# Side-chain changes in a nanobody against a YlxR domain-containing protein

The target is a bacterial YlxR domain-containing protein.

Target sequence: MAKQKKIPMRMCLGCQEMKPKKELIRVVRTPEGEVLIDKTGKKAGRGAYICPSLSCFEKAKKGKKFEKALNHPVSPEIIEKLQQELTESEQS

Starting nanobody, numbered sequentially along its chain: QLQLVESGGGLVQAGGSLRLSCTASGSFDDMGWFRQGPGKEREFVAVIDLHDGDTYYVDSVKGRFTISRDNAKNTLYLQMNSLKSEDTAVYYCAAHQRSIGYPSYWGKGTRVTVSS

Structure prediction before any mutation:
Amino acid sequence: MAKQKKIPMRMCLGCQEMKPKKELIRVVRTPEGEVLIDKTGKKAGRGAYICPSLSCFEKAKKGKKFEKALNHPVSPEIIEKLQQELTESEQS
Amino acid sequence: QLQLVESGGGLVQAGGSLRLSCTASGSFDDMGWFRQGPGKEREFVAVIDLHDGDTYYVDSVKGRFTISRDNAKNTLYLQMNSLKSEDTAVYYCAAHQRSIGYPSYWGKGTRVTVSS
């Protein structure tokens, strides 16, 4: 029987459920003030997490959860950019 | 392996109705619709969370469009009422699996043309 591994858990901004960190997308505010998706999990800065799903993104957007979690204003243009990155799948 | 196939597009007069369908070959955590009008960027239309049934719509379609699902048929619907010429677009079905690192899966699209 394989040993059950301990996986770091984070709360999704959208559904507010605790999920394995590896199943979440990290949105980061870099020290330079940029807000972007951190696909590696290694970018410096304050981070927040969401499921890779539009419904979770819409929940977080509606509640202004990105601004609250990042302790930083997030412009509508940046929110739109994040949504586009969430949906731009380069599958091949 | 995972596929999304849209259908139900066509030509309709302004004020009319259409129902789009999207049949999935796998399981997803949410499903939704995007559209791309002539010369425009792809825009979000609607999404349904398949766990709690919550729905979200872009403001321009609220009250006119309804997203729903039939889990037995693994099929997503978009009921479009009171259609306007600005609803003319290719409509894409999109879906997500929260357990994988990619943000979305896409269908090939179905064209909706609303004429006055």
């Amino acid at each position: 029987m394989a040993k059950q591994k301990k996986i770091p858990m984070r709360m999704c901004l959208g559904c507010q459920e605790m999920k394995p960190k590896k199943e979440l997308i990290r949105v980061v505010r870099t020290p330079e003030g940029e807000v972007l998706i951190d696909k590696t999990g290694k970018k410096a800065g304050r981070g927040a997490y969401i499921c890779p799903s539009l419904s979770c993104f819409e929940k977080a957007k509606k509640g202004k959860k990105f601004e609250k979690a990042l302790n930083h204003p997030v412009s509508p243009e940046i929110i739109e950019k994040l949504q586009q990155e969430l949906t731009e799948s380069e599958q091949s | 392996q995972l596929q999304l196939v849209e259908s139900g597009g066509g030509l309709v007069q302004a004020g009319g109705s259409l129902r789009l369908s999207c049949t999935a070959s796998g399981s997803f955590d949410d499903m939704g619709w995007f559209r791309q009008g002539p010369g425009k960027e792809r825009e979000f239309v609607a999404v349904i969370d398949l766990h709690d049934g919550d729905t979200y719509y872009v403001d321009s379609v609220k009250g006119r469009f309804t997203i729903s699902r039939d889990n037995a048929k693994n099929t997503l619907y978009l009921q479009m009422n009171s259609l306007k010429s600005e609803d003319t677009a290719v409509y894409y079905c999109a879906a997500h699996q929260r357990s994988i690192g990619y943000p979305s899966y896409w269908g090939k699209g179905t064209r909706v043309t609303v004429s006055s």

All structures and binding effects described here are computed predictions, however plausible, and none has been measured.

## Gly101→Arg

Gly101→Arg, in the nanobody's third binding loop (CDR3), scores above the starting design. Glycine has no lasting target contact, whereas arginine brushes target Lys22, Leu24, Lys39 and Pro52. The added reach may outweigh contacts lost elsewhere, including a hydrogen bond from binder Tyr56 to target Lys59. This candidate becomes the current lead.

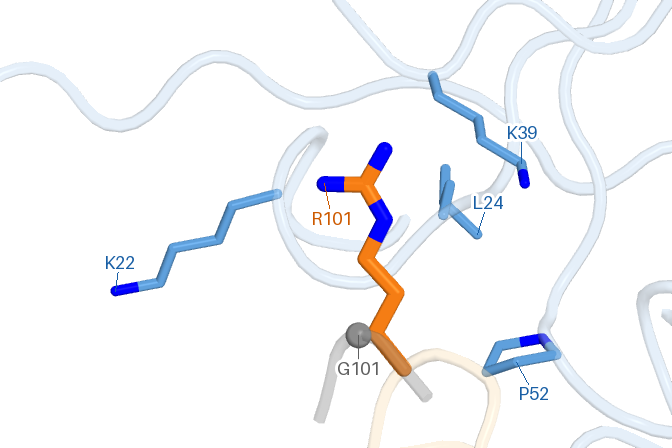
Gly101→Arg, with the old residue gray, the new one orange, and target Lys22, Leu24, Lys39 and Pro52 blue. These views use one predicted model apiece and draw its polar contacts as dashes; a bond that most other predictions lack is treated as absent in the text.

## Tyr102→Arg

At the next position, Tyr102→Arg has a positive predicted effect and is carried forward. Tyrosine rests against target Ile25, while arginine only grazes target Pro52 and Leu86, and binder Val47 regains contact with target Ser55. These small shifts do not clearly explain the gain.

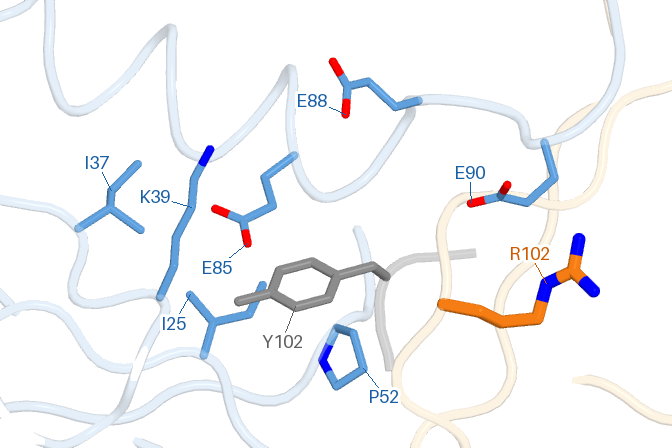
Tyr102→Arg with target Ile25, Pro52, Glu85, Glu88 and Glu90.

## Asp49→Phe

Asp49→Phe, in CDR2, ranks far lower than the current lead. Aspartate lies against target Ser55 and Lys59, forming a salt bridge with the lysine. The candidate cannot be placed reliably on the target, but a bulky, uncharged ring is a plausible misfit for this polar site.

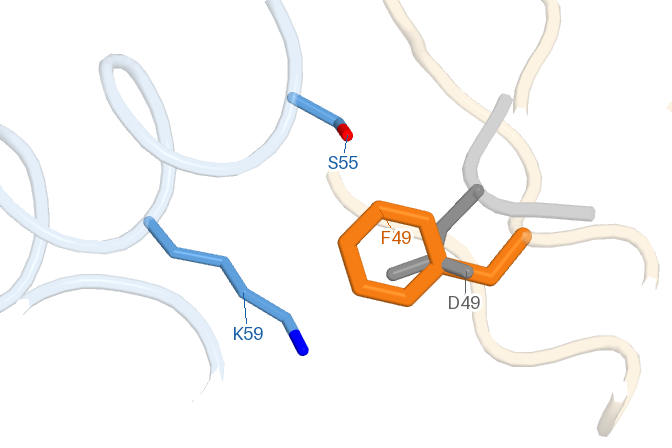
Asp49→Phe with target Ser55 and Lys59.

## Asp30→Tyr + His96→Met

Together, Asp30→Tyr + His96→Met come out far behind in the prediction. In the current lead, Asp30 of CDR1 hydrogen-bonds to target Ser53 and Ser55 and to the backbone of Leu54 and Ser55. Binder His96 sits against target Ser53 and Leu54. No dependable complex emerges for the candidate, and this pair alone cannot show which change is responsible.

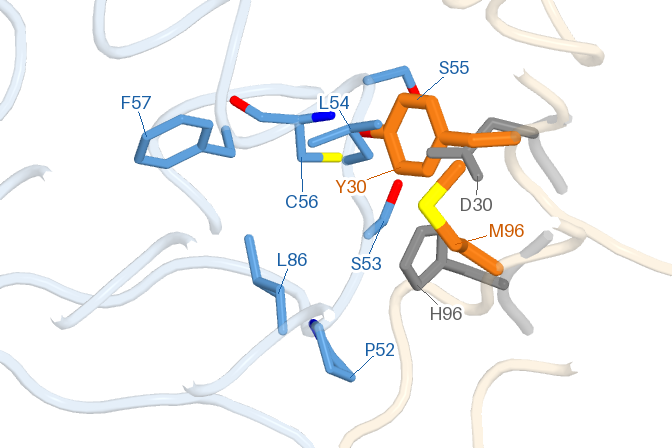
Asp30→Tyr + His96→Met laid onto the current lead's pose, with target Ser53, Leu54 and Ser55.

## Asp49→Gln

Asp49→Gln scores far below the current lead, and its binding geometry is uncertain. Glutamine is polar, but it is longer than aspartate and cannot form the salt bridge to target Lys59. Polarity alone therefore seems insufficient here.

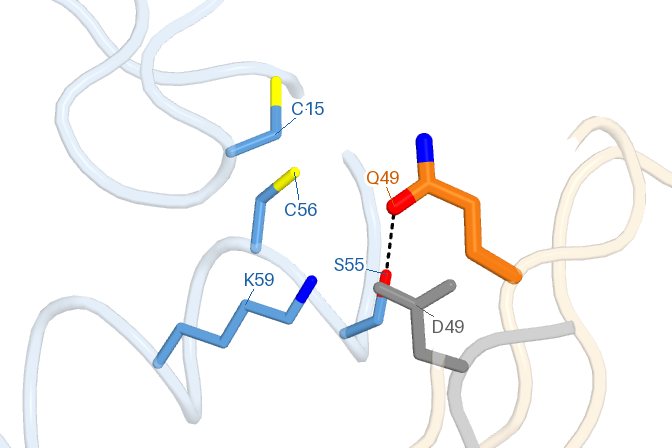
Asp49→Gln with target Ser55, Cys56 and Lys59.

## Ser99→Asn + Pro103→Gly

With Ser99→Asn + Pro103→Gly, the modelled interface improves, and both CDR3 changes join the current lead. Residue 99 skims target Glu23 before and after. Proline leans on target Glu88 and Ser89, whereas glycine lightly meets Leu86, Thr87 and Glu88. Binder Arg98 also stops resting on target Ser53. Glycine's flexibility may let the loop settle more comfortably, but neither change can be credited alone.

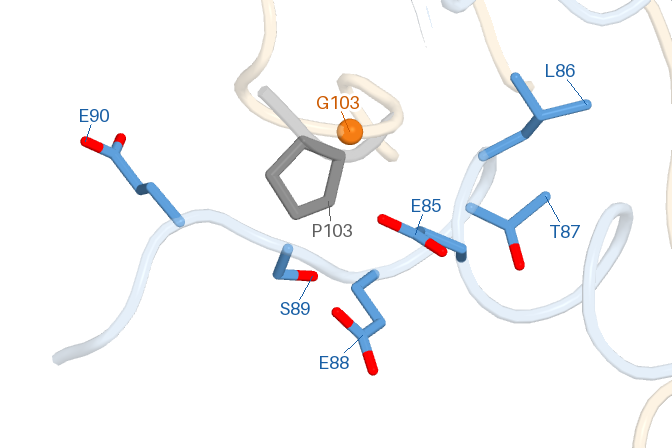
Pro103→Gly with target Leu86, Thr87, Glu88 and Ser89.

## Arg98→Tyr

The predicted effect of Arg98→Tyr is strongly negative. This CDR3 arginine lies along target Cys51 and Cys56 and hydrogen-bonds to Ser55. A rigid ring probably cannot reproduce that arrangement, although the candidate yields no trustworthy structure to confirm this.

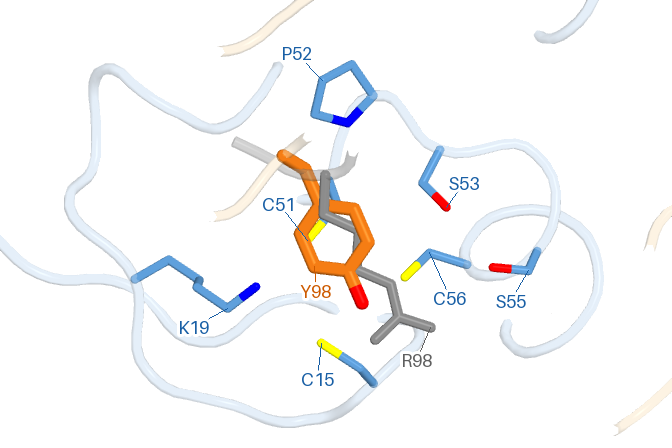
Arg98→Tyr with target Cys51, Ser55 and Cys56.

## Asp30→Leu

Asp30→Leu falls far behind the current lead in the prediction, with no reliable placement on the target. Leucine resembles aspartate in shape, but its side chain cannot accept hydrogen bonds. Losing the network with target Ser53, Leu54 and Ser55 is the likely cost.

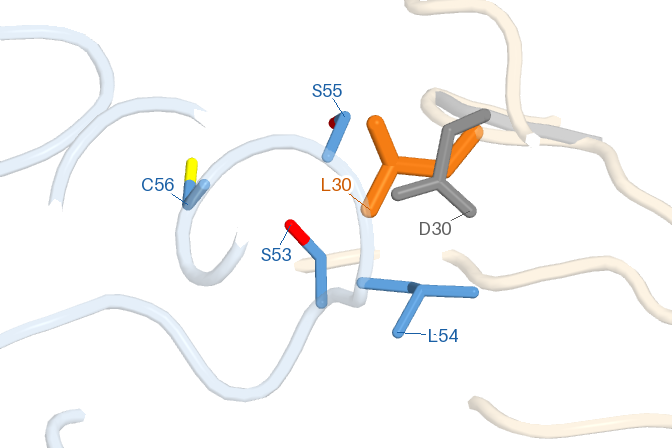
Asp30→Leu laid onto the current lead's pose, with target Ser53 through Cys56.

## Tyr56→Asp + Arg101→Lys

The candidate carrying Tyr56→Asp + Arg101→Lys ranks far lower. In the current lead, Tyr56, just past CDR2, covers Glu58, Lys59 and Lys62 on a target helix. Binder Arg101 now rests on target Glu23 and Pro52 and hydrogen-bonds to the Leu24 backbone. Aspartate removes the broad ring and lysine the forked guanidinium tip. Either loss could matter, and the new complex is too uncertain to tell.

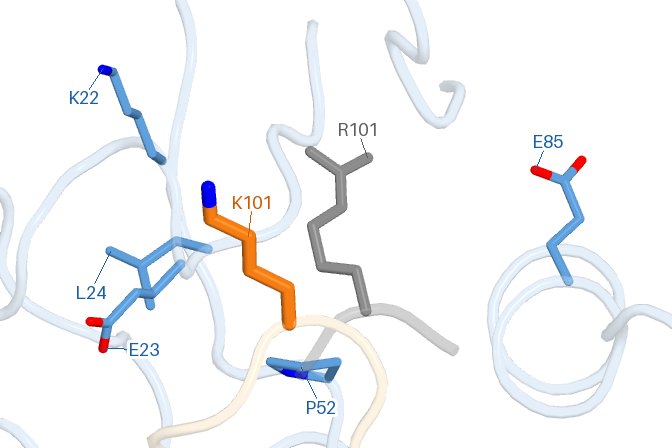
Arg101→Lys with target Glu23, Leu24 and Pro52.

## Asp30→Asn

Under Asp30→Asn, the modelled interface deteriorates sharply, leaving no well-defined binding mode. Asparagine keeps aspartate's size but loses its charge. Target Leu54 and Ser55 begin a helix, where exposed backbone NH groups favor a negative partner. A need for the carboxylate would fit the asparagine, leucine and tyrosine results alike.

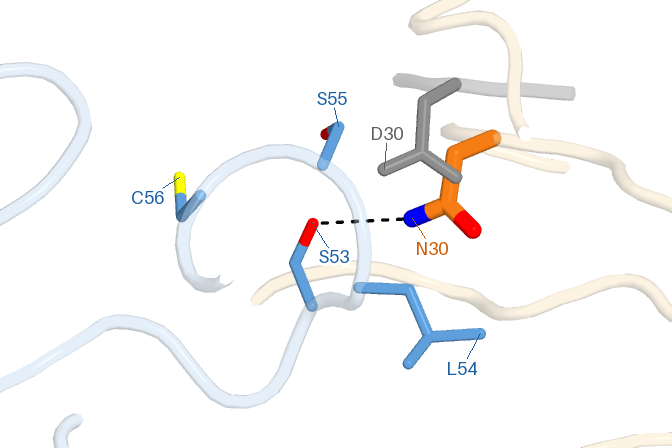
Asp30→Asn with target Ser53, Leu54 and Ser55.

## Asp54→Gly + Arg101→Tyr

Asp54→Gly + Arg101→Tyr scores below the current lead. Glycine removes a CDR2 salt bridge to target Lys59. Tyrosine keeps contact with target Pro52, but trades Glu23 and the Leu24 backbone bond for Ile25 and a bond to the Glu85 backbone. Binder Arg98 also ends up near the like-charged target Lys19 and Lys59. Poorer charge matching may contribute, though the two changes cannot be separated.

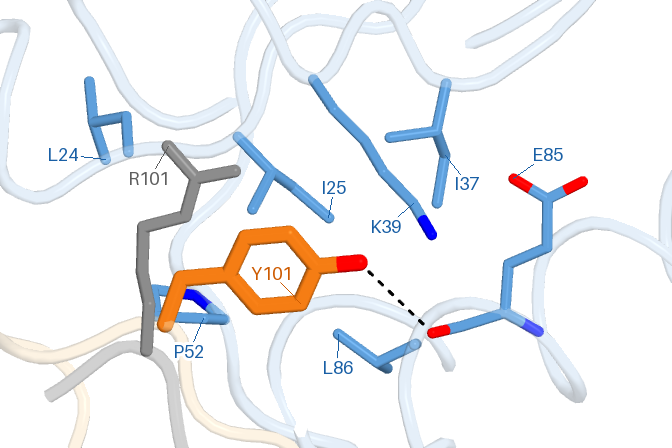
Arg101→Tyr with target Leu24, Ile25, Pro52 and Glu85.

## His96→Met

On its own, His96→Met comes out about level with the current lead and is not kept. Methionine preserves the contacts with target Ser53 and Leu54 and adds Pro52 and Leu86, while other contacts come and go. This tolerance at the base of CDR3 suggests that Asp30→Tyr drives the loss in the earlier pair.

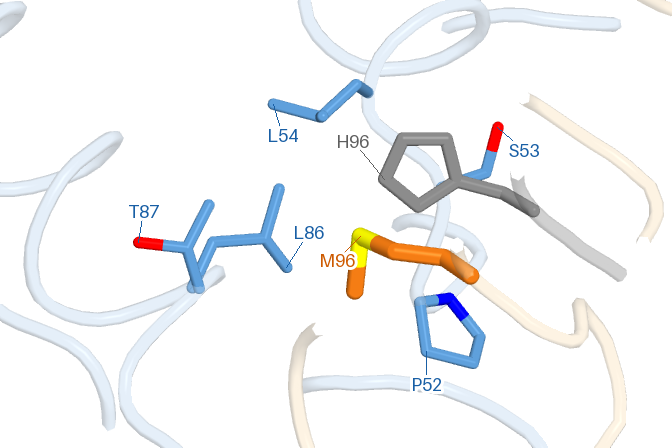
His96→Met with target Pro52, Ser53, Leu54 and Leu86.

## Asp49→Ser + Asn99→His

For Asp49→Ser + Asn99→His, the predicted effect is negative. Serine gives up the salt bridge to target Lys59 and only brushes Ser55, while residue 99 keeps its faint contact with target Glu23. Lost charge at position 49 would fit all three replacements there. Serine's small size may explain the milder penalty, although the second change clouds the comparison.

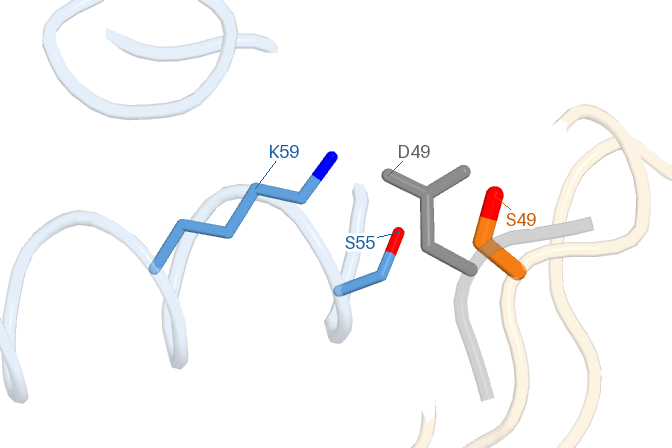
Asp49→Ser with target Ser55 and Lys59.

## Ser104→His

Near the end of CDR3, Ser104→His ranks far below the current lead. Histidine keeps serine's contact with target Thr87 and adds a hydrogen bond to its backbone. However, binder Phe34 loses Thr87, and binder Arg101 no longer rests on target Glu23 and Pro52. The ring may disturb the wider fit.

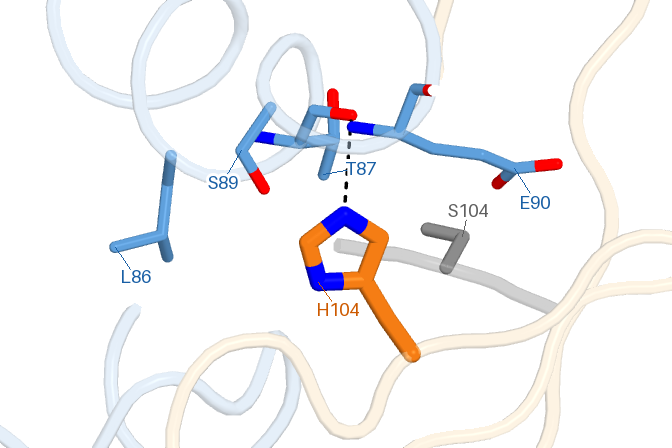
Ser104→His with target Leu86, Thr87, Ser89 and Glu90.

## Ser104→Leu

Ser104→Leu comes out behind in the prediction. Leucine meets target Leu54 as well as Thr87, and its backbone bonds to that of Leu86. Binder His96 gains hydrogen bonds, but binder Phe44 loses target Leu54 and binder Arg101 loses target Pro52. Extra bulk again appears to displace useful contacts.

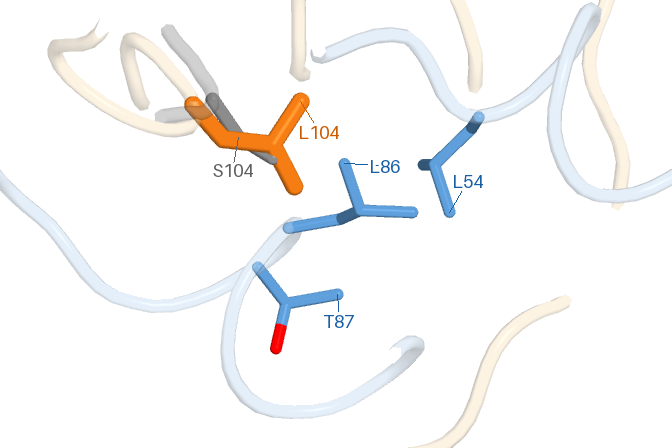
Ser104→Leu with target Leu54, Leu86 and Thr87.

## Ser104→Ala

Ser104→Ala leaves the ranking essentially unchanged, so serine stays. Alanine retains contact with target Thr87 and, like leucine, gains a backbone bond to Leu86, but without the losses elsewhere. Small size seems to matter more here than the hydroxyl group.

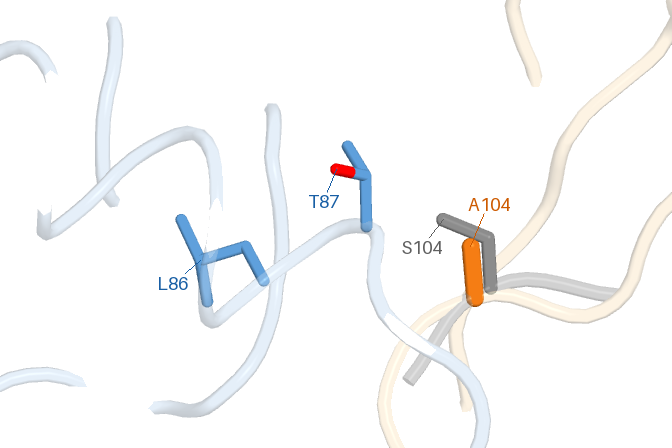
Ser104→Ala with target Leu86 and Thr87.

## Asp52→Glu + Arg98→Val

Asp52→Glu + Arg98→Val scores far below the current lead. Glutamate preserves this CDR2 position's salt bridge to target Lys59, but binder Asp49 loses its own. Valine contacts target Cys51, Pro52 and Ser53, without arginine's Cys56 contact or Ser55 hydrogen bond. The shorter reach at 98, the disturbed acidic cluster, or both could be responsible.

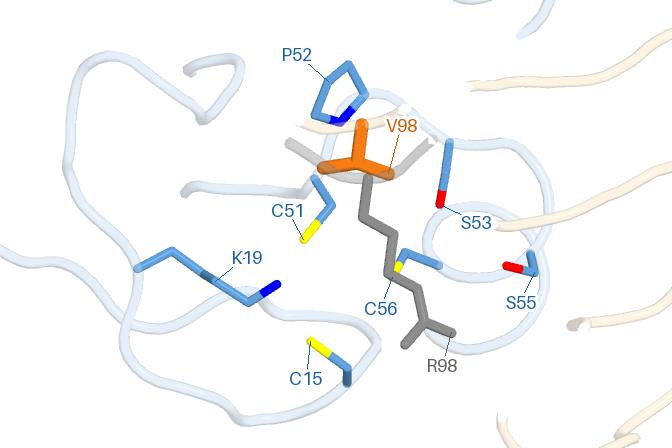
Arg98→Val with target Cys51, Pro52, Ser53, Ser55 and Cys56.

## What this target wants from a binder

The best design carries Ser99→Asn + Gly101→Arg + Tyr102→Arg + Pro103→Gly. It ranks far higher than the start, and its interface is predicted with confidence.

Final sequence: QLQLVESGGGLVQAGGSLRLSCTASGSFDDMGWFRQGPGKEREFVAVIDLHDGDTYYVDSVKGRFTISRDNAKNTLYLQMNSLKSEDTAVYYCAAHQRNIRRGSYWGKGTRVTVSS

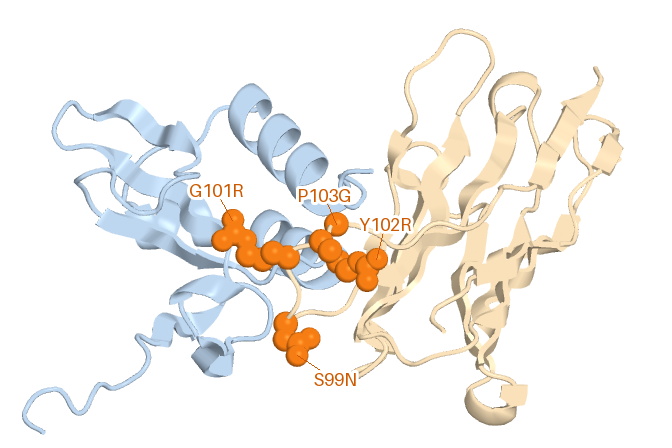
The final complex, with the target pale blue, the binder pale orange and side chains that differ from the start as orange spheres.

The predictions favor aspartate at binder position 30, bonded to target Ser53 through Ser55 at the start of a helix. They also favor aspartates at 49, 52 and 54 around target Lys59, with the clearest evidence for Asp49. Binder Phe34, Phe44 and Val47 cover target Leu54, though none is varied here, and binder Tyr56 lies further along the same helix.

In CDR3, arginine is favored at 98, against target Cys51, Ser55 and Cys56; at 101, reaching target Glu23, Leu24 and Pro52; and at 102, which forms a salt bridge with target Glu90 in the final model. Binder Asn99 and Gly103 are supported only as a pair. Position 96 accepts histidine or methionine, and 104 suits serine or alanine.

The predictions disfavor removing the charge at 30 or 49, replacing Arg98, and adding bulk at 104, even when the larger side chain makes new contacts of its own.